# Designing a minibinder against a Burkholderiales protein

The target is the phosphomevalonate dehydratase small subunit-like domain-containing protein from Burkholderiales.

Target sequence: MNRDLPVLRALRSLPDKVVGEALVSNDAISMRYDVDASTGKVVRPSHDLYGQSISGKVLIFKNTKGGVATGWALLNLKSRGTAPIALVCDTTNPVFVQGAALAGLPIMDGFRESPRSAVRTGDVVELDGISGELKVLRRGAGGQ

Starting binder sequence: MKISTKEFKKELKKLLKKNFKKLEKIIEKYEKNNGSLDELEKKLEKAQMKNAKKIMKLYEKRTFR

Here is the predicted structure of the unmutated complex.
Amino acid sequence: MNRDLPVLRALRSLPDKVVGEALVSNDAISMRYDVDASTGKVVRPSHDLYGQSISGKVLIFKNTKGGVATGWALLNLKSRGTAPIALVCDTTNPVFVQGAALAGLPIMDGFRESPRSAVRTGDVVELDGISGELKVLRRGAGGQ
Amino acid sequence: MKISTKEFKKELKKLLKKNFKKLEKIIEKYEKNNGSLDELEKKLEKAQMKNAKKIMKLYEKRTFR
């Protein structure tokens, strides 16, 4: 059974390895405006993660919105203990990569197979920023 | 990939430290000169964009094939 679980490879990643629960969005996210820094909860009602916390998750999403402030917002989340533990994007940009690096968070982008379609919210994943691999270790009970 | 993980981490740490020092200097100059907050914000944004481009170039060296 687990041998059929997805293993994906990013085009690029920052190093280090984490294991955690995936939280998957099909939307873009603004770390400054969509997320309450004190709770990590998504507070924009139209966002598909509305009411859920990104804190401690392997966050899988399309891309970020915003300029240099998005990097500072990520660092603010980290300092408050509400940041994700890793970031997986379809595409990224220089400002967000800088923010991830400053916050000490691994980030991956440029997958051939979209992680948003292969990984489900609640899956336990291993994000290996050394090798560029994203592995689903087990499916979550609440996933589809 | 063209750069080892050890070499990448060393270069990233050096870049982040250099970038931080540049931002500190901009803030110190603003404080000493009682400058416009608007001007400070513009200078910080410009410097951060330049820093981000350098970080992105380093990130791109970790392209997996």
């Amino acid at each position: 059974m687990n041998r059929d679980l997805p293993v994906l490879r990013a085009l690029r990643s920052l190093p280090d390895k984490v294991v955690g629960e995936a939280l998957v969005s099909n939307d873009a996210i603004s770390m400054r405006y969509d997320v309450d820094a004190s709770t990590g909860k998504v507070v924009r009602p139209s966002h598909d993660l509305y009411g859920q916390s990104i804190s401690g998750k392997v966050l899988i999403f399309k891309n970020t919105k915003g300029g240099v402030a998005t990097g500072w917002a990520l660092l603010n989340l980290k300092s408050r203990g509400t940041a994700p533990i890793a970031l997986v994007c379809d595409t990224t940009n220089p400002v967000f990569v800088q923010g991830a690096a400053l916050a000490g968070l691994p980030i991956m982008d440029g997958f051939r197979e979209s992680p948003r379609s292969a990984v489900r919210t609640g899956d336990v994943v291993e994000l290996d920023g050394i090798s560029g691999e994203l592995k689903v270790l087990r499916r979550g009970a609440g996933g589809q | 990939m063209k750069i080892s993980t050890k070499e990448f981490k060393k270069e990233l740490k050096k870049l982040l430290k250099k970038n931080f020092k540049k931002l500190e200097k901009i803030i110190e100059k603003y404080e000493k000169n009682n400058g416009s907050l608007d001007e400070l914000e513009k200078k910080l944004e410009k410097a951060q964009m330049k820093n981000a481009k350098k970080i992105m170039k380093l990130y791109e060296k970790r392209t997996f094939r």

All structures and changes in binding described here are computed predictions, not laboratory measurements.

## Round 1: p.Leu16Val + p.Tyr59Met

In the presence of p.Leu16Val + p.Tyr59Met, predicted binding appears diminished, so the starting sequence remains the working design. On the binder's first helix, Val16 still meets target Ala101 and Leu102. On the second, Met59 keeps much of the tyrosine's packing but loses target Ile107 and the hydrogen bonds to target Asp109 and the Arg12 backbone. The missing phenol is the likelier culprit, though the replacements are not tested separately.

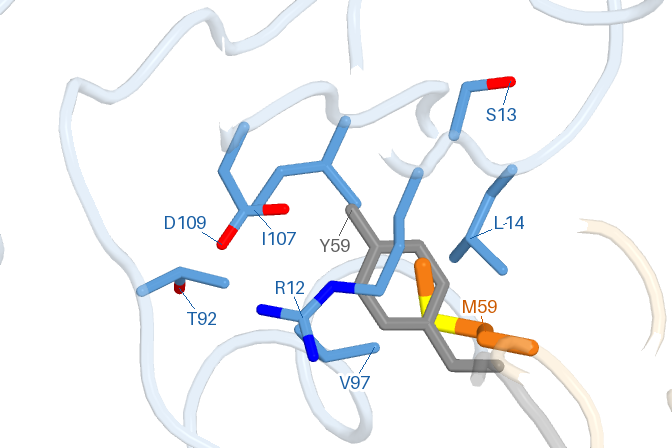
Binder p.Tyr59Met near target Arg12, Val97, Ile107 and Asp109, with the old side chain gray, the new one orange and target residues blue. Throughout, dashed lines are the polar contacts of just the one model drawn; some don't hold up in repeat predictions, and the text doesn't count them.

## Round 2: p.Ile55Val

On this prediction, p.Ile55Val would make binding stronger, and it is carried forward. The shorter side chain, on the second helix, leaves target Val97 but stays against Gln98. That glutamine gains hydrogen bonds with binder Asn51 and the backbone of binder Gln48, which suggests that trimming a methyl group lets the helix settle around it.

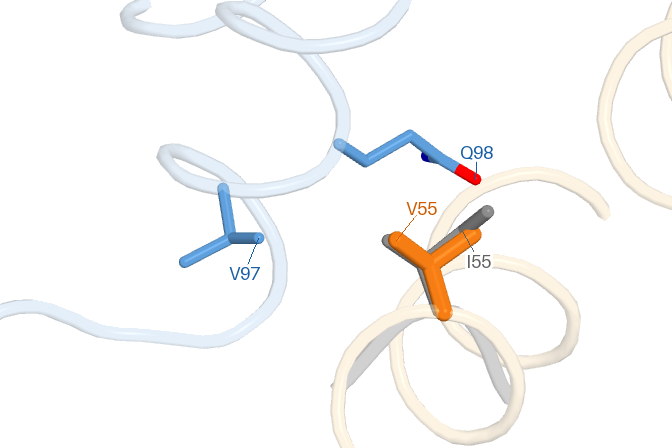
Binder p.Ile55Val beside target Val97 and Gln98.

## Round 3: p.Leu37Glu

For the binder carrying p.Leu37Glu, the modelled association is on par with the working design, which stays as it is. Neither residue at this second-helix position makes lasting contact with the target. Elsewhere, binder Arg65 approaches the similarly charged target Arg112, at no evident cost.

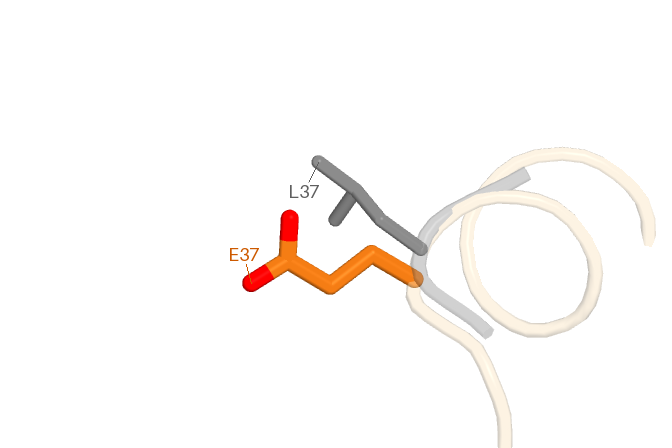
Binder p.Leu37Glu, with no target residue near enough to draw.

## Round 4: p.Gln48Asp

The p.Gln48Asp variant's predicted affinity is maintained, and the replacement is not adopted. On the second helix, aspartate keeps the packing against target Trp72 and the main-chain hydrogen bond to target Gln98. It adds a hydrogen bond to the tryptophan but gives up target Val68, so gain and loss may cancel.

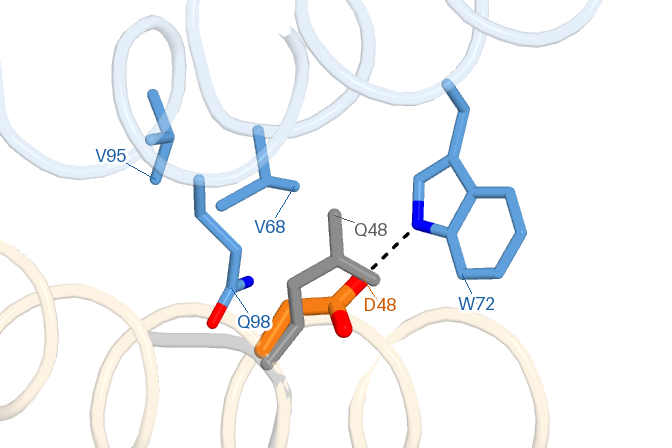
Binder p.Gln48Asp among target Val68, Trp72, Val95 and Gln98.

## Round 5: p.Asn19Leu + p.Arg65Glu

The pair p.Asn19Leu + p.Arg65Glu gives a better predicted binder, and both enter the working design. On the first helix, Asn19 only grazes target Gln98, whereas leucine rests against it and target Leu102. Binder Phe20 now reaches that target leucine too, extending a nonpolar patch. At the binder's tail, Arg65 has no steady partner and Glu65 merely brushes target Arg9. The contacts point to Leu19, but this round cannot apportion the credit.

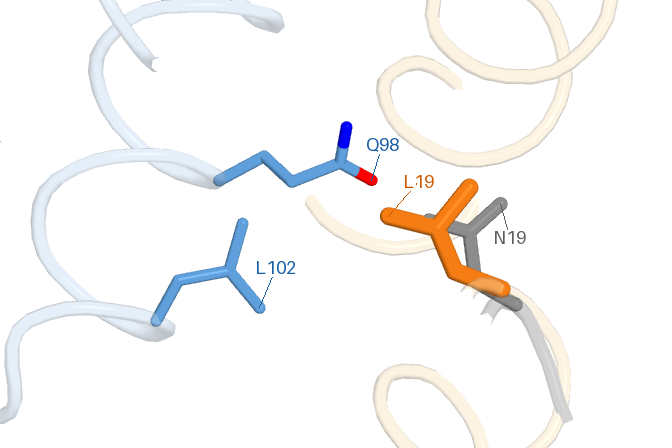
Binder p.Asn19Leu beside target Gln98 and Leu102.

## Round 6: p.Arg62Phe

With p.Arg62Phe present, modelled binding appears diminished, and the arginine stays. From the end of the second helix, Arg62 hydrogen-bonds to the backbone of target Ser13 and Gly129 and lies against Pro15. Phenylalanine touches target Pro15 and Ile130, but its ring has no donor for backbone carbonyls, and packing apparently cannot compensate.

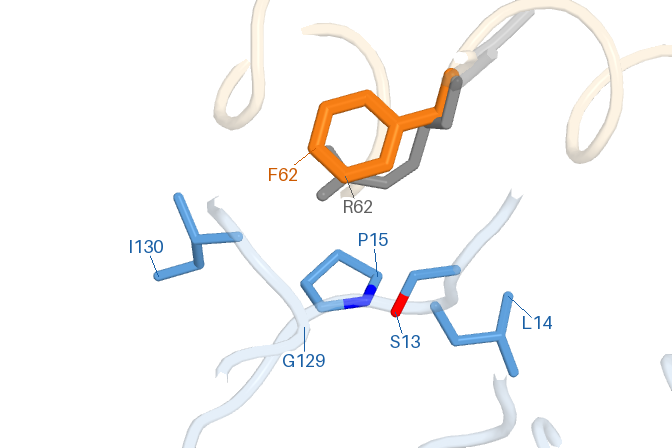
Binder p.Arg62Phe near target Ser13, Pro15, Gly129 and Ile130.

## Round 7: p.Met56Leu + p.Arg62Leu

As computed, p.Met56Leu + p.Arg62Leu would make binding much weaker, and neither is kept. On the second helix, Leu56 meets target Pro94 just as methionine does. Binder Leu62 trades the arginine's hydrogen bonds and proline contact for packing against target Leu14. The first helix suffers too, as binder Thr5 leaves target Ile130 and binder Leu16 leaves target Ala101. Losing the arginine probably matters, but either replacement could contribute to so large a drop.

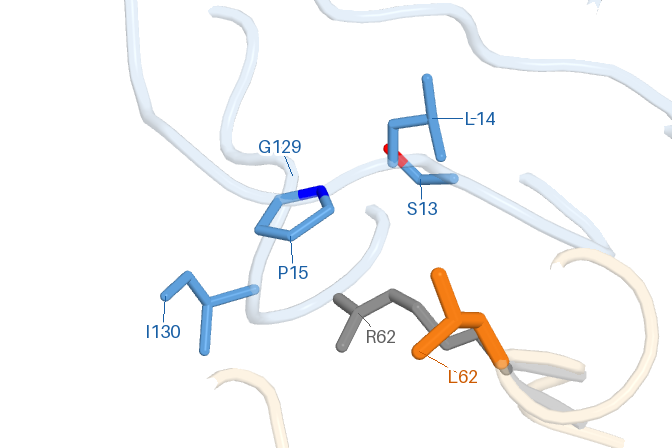
Binder p.Arg62Leu near target Ser13, Leu14, Pro15 and Gly129.

## Round 8: p.Glu45Asp

For the binder carrying p.Glu45Asp, the predicted association matches that of the working design, so Glu45 remains. Both acids lean on target Val68 from the second helix, and this contact seems indifferent to the loss of a methylene.

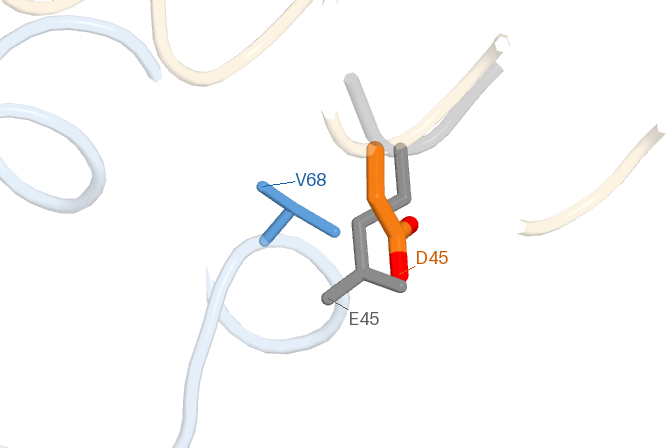
Binder p.Glu45Asp beside target Val68.

## Round 9: p.Leu23Ala

The p.Leu23Ala variant's computed affinity holds steady, and Leu23 is retained. Alanine cannot reach from the first helix to target Trp72 as leucine does. Meanwhile binder Gln48 gains a hydrogen bond to target Gln98, and binder Met56 meets target Val97. Either the leucine's contact is worth little or these gains offset it.

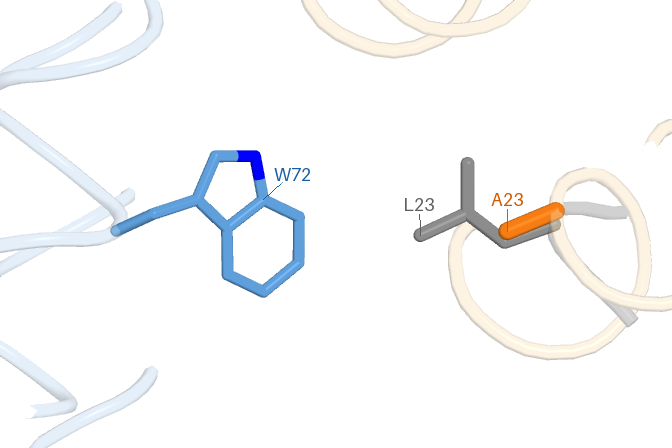
Binder p.Leu23Ala near target Trp72.

## Round 10: p.Arg62Met

The replacement p.Arg62Met yields a worse binder in the prediction and is dropped. Methionine is long and flexible like arginine, yet it only skims target Leu11, Arg12 and Ser13, forfeiting the backbone hydrogen bonds and the packing against target Pro15. Reach without the guanidinium group seems insufficient.

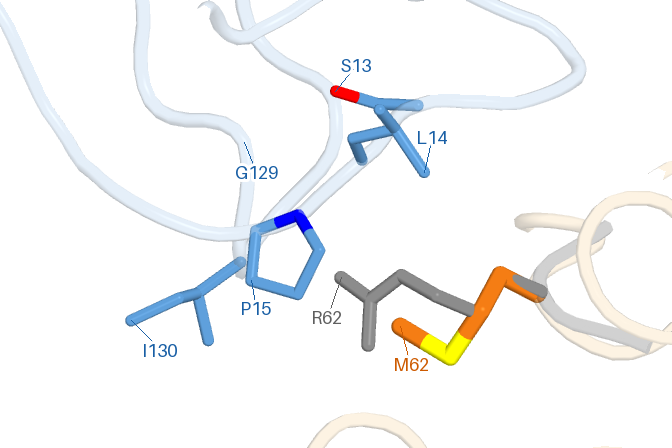
Binder p.Arg62Met near target Ser13, Pro15 and Gly129.

## Round 11: p.Leu19Asn

In the presence of p.Leu19Asn, predicted binding appears reduced, so Leu19 stays. The restored asparagine loses target Leu102 and scarcely reaches Gln98. Binder Phe20 also leaves that leucine, and binder Gln48 loses a hydrogen bond to target Trp72. Because binder Glu65 is still present, this reversal isolates the value of Leu19, which plausibly comes from nonpolar packing.

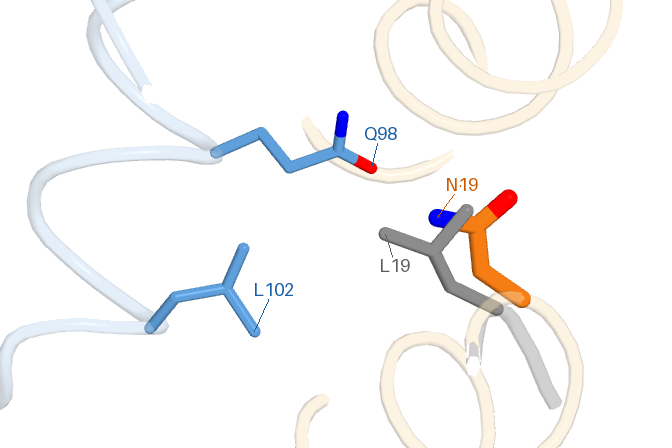
Binder p.Leu19Asn beside target Gln98 and Leu102.

## Round 12: p.Arg62Ile

On this prediction, p.Arg62Ile would weaken binding, and it is set aside. Like methionine, isoleucine makes only glancing contact with target Leu11, Arg12 and Ser13. The hydrogen bonds to the target's Ser13 and Gly129 backbone again disappear, strengthening the inference that this site needs a donor.

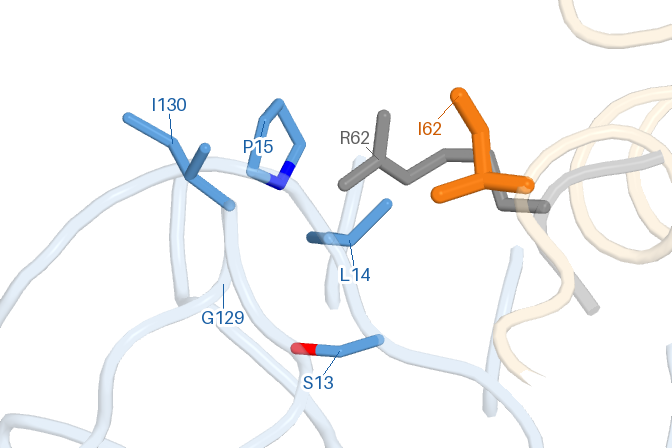
Binder p.Arg62Ile near target Ser13, Pro15, Gly129 and Ile130.

## Round 13: p.Phe64Trp

For the binder carrying p.Phe64Trp, the modelled association is disfavored relative to the working design, which keeps Phe64. In the binder's terminal loop, either residue pairs its backbone with that of target Leu11 and sits against target Arg12, Ile130, Ser131 and Gly132. Tryptophan exchanges packing on target Ser13 for a hydrogen bond, while binder Thr5 loses target Ile130. The larger ring may fit less comfortably, though the contacts offer no clear explanation.

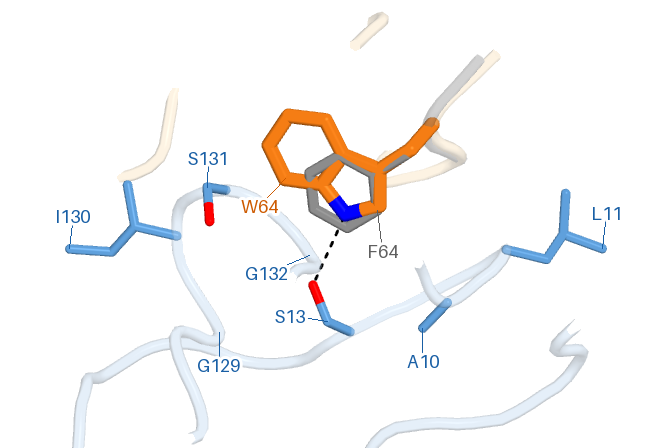
Binder p.Phe64Trp among target Leu11, Ser13, Ile130, Ser131 and Gly132.

## Round 14: p.Tyr59Val + p.Arg62Tyr

The p.Tyr59Val + p.Arg62Tyr variant's predicted affinity decreases, and neither replacement is kept. Of the broad footprint of binder Tyr59, valine retains only packing against target Arg12. Binder Tyr62 covers target Pro15, but its hydroxyl does not reproduce the arginine's hydrogen bonds. The salt bridge from binder Lys9 to target Asp16 also goes. Both positions shed contacts, so neither can take sole blame.

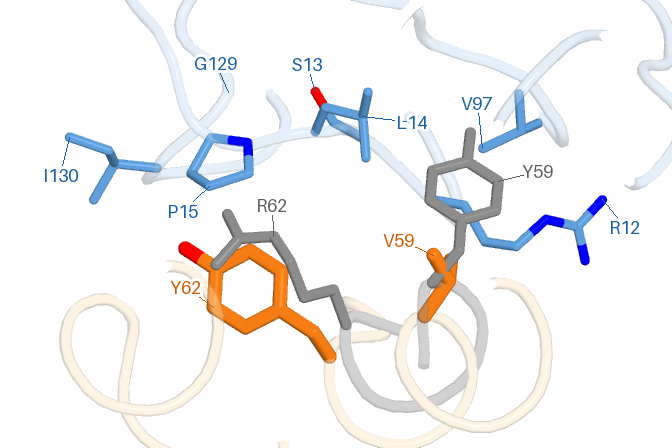
Binder p.Tyr59Val + p.Arg62Tyr near target Arg12, Ser13, Pro15, Val97 and Gly129.

## Round 15: p.Ala52Ser

The replacement p.Ala52Ser brings no real change in predicted binding, and alanine stays. Either residue nestles from the second helix against target Pro94, Val95 and Gln98, with its backbone hydrogen-bonded to the glutamine. There seems to be room for a hydroxyl, but it finds no new partner on the target.

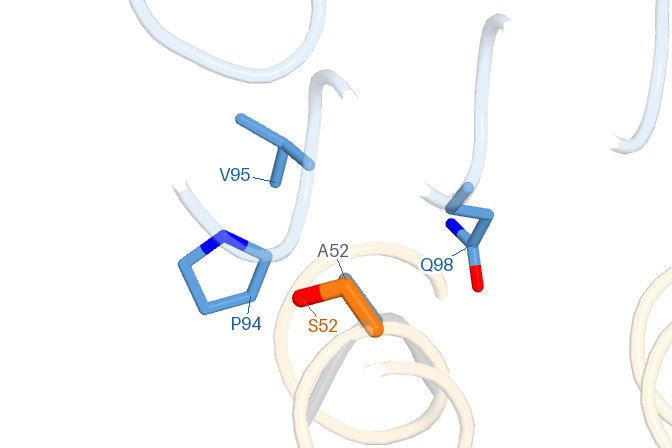
Binder p.Ala52Ser beside target Pro94, Val95 and Gln98.

## Round 16: p.Gln48Thr

In the presence of p.Gln48Thr, computed binding appears enhanced, and threonine joins the working design. It gives up glutamine's hydrogen bond to target Trp72 but keeps the packing against target Val68 and Trp72 and the main-chain bond to target Gln98. Binder Leu19 now reaches the tryptophan, and binder Glu60 meets target Arg12. Perhaps a compact side chain makes room for Leu19 while, unlike aspartate, still covering the target's valine.

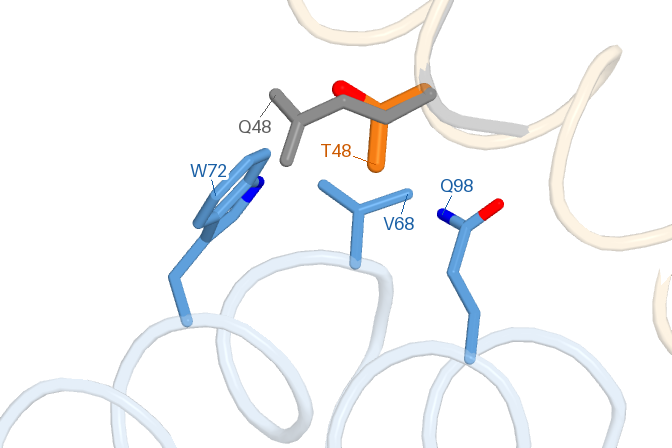
Binder p.Gln48Thr among target Val68, Trp72 and Gln98.

## Round 17: p.Phe8Arg + p.Met49Phe

As modelled, p.Phe8Arg + p.Met49Phe would make binding weaker, and both are discarded. On the second helix, Phe49 preserves methionine's contacts with target Val68 and Val95. On the first, Arg8 finds no stable partner where phenylalanine covers target Leu14 and Pro15. Binder Thr5 and Arg62 also lose that proline, and Arg62 its hydrogen bond to target Ser13. A charge probably suits this nonpolar patch poorly, although its effect is not isolated.

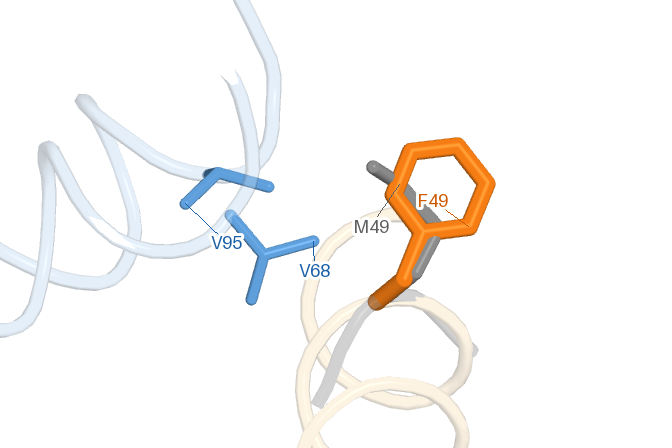
Binder p.Met49Phe beside target Val68 and Val95.

## The final design and what the target wants

The best design carries p.Asn19Leu + p.Gln48Thr + p.Ile55Val + p.Arg65Glu. It is predicted to bind far better than the starting sequence, with a confidently modelled interface.

Final binder sequence: MKISTKEFKKELKKLLKKLFKKLEKIIEKYEKNNGSLDELEKKLEKATMKNAKKVMKLYEKRTFE

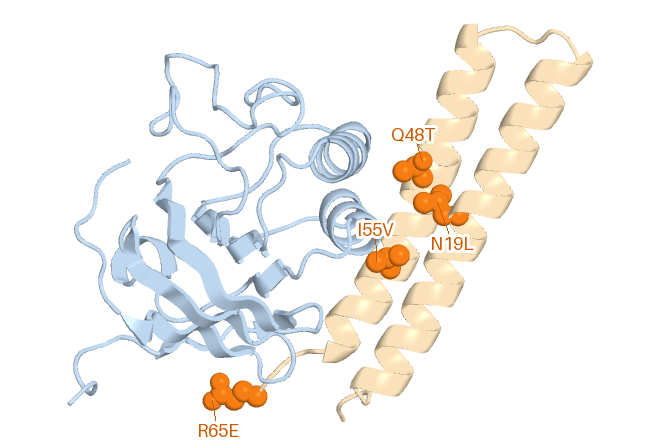
The final complex, with the target pale blue, the binder pale orange and side chains that differ from the start as orange spheres.

The predictions favor a binder that holds the target's Leu11 to Pro15 segment through its own Tyr59, Arg62 and Phe64. Arginine is preferred to every alternative tried at position 62, probably for its hydrogen bonds to the target backbone, and phenylalanine is preferred to tryptophan at 64. Binder Tyr59, which both packs and hydrogen-bonds, and the nonpolar Phe8 also look worth keeping, though each is changed only alongside another residue.

Against the target's helical surface around Trp72, Gln98 and Leu102, the predictions favor leucine at binder position 19 and compact, branched side chains at 48 and 55, namely threonine and valine. Binder positions 23, 37, 45 and 52 tolerate the replacements tried, and the separate value of Glu65 is unknown. The changes to avoid, on these predictions, are a nonpolar or aromatic residue at binder position 62, a bulkier ring at 64, a return to asparagine at 19 and, more tentatively, loss of the aromatic side chains at 8 and 59.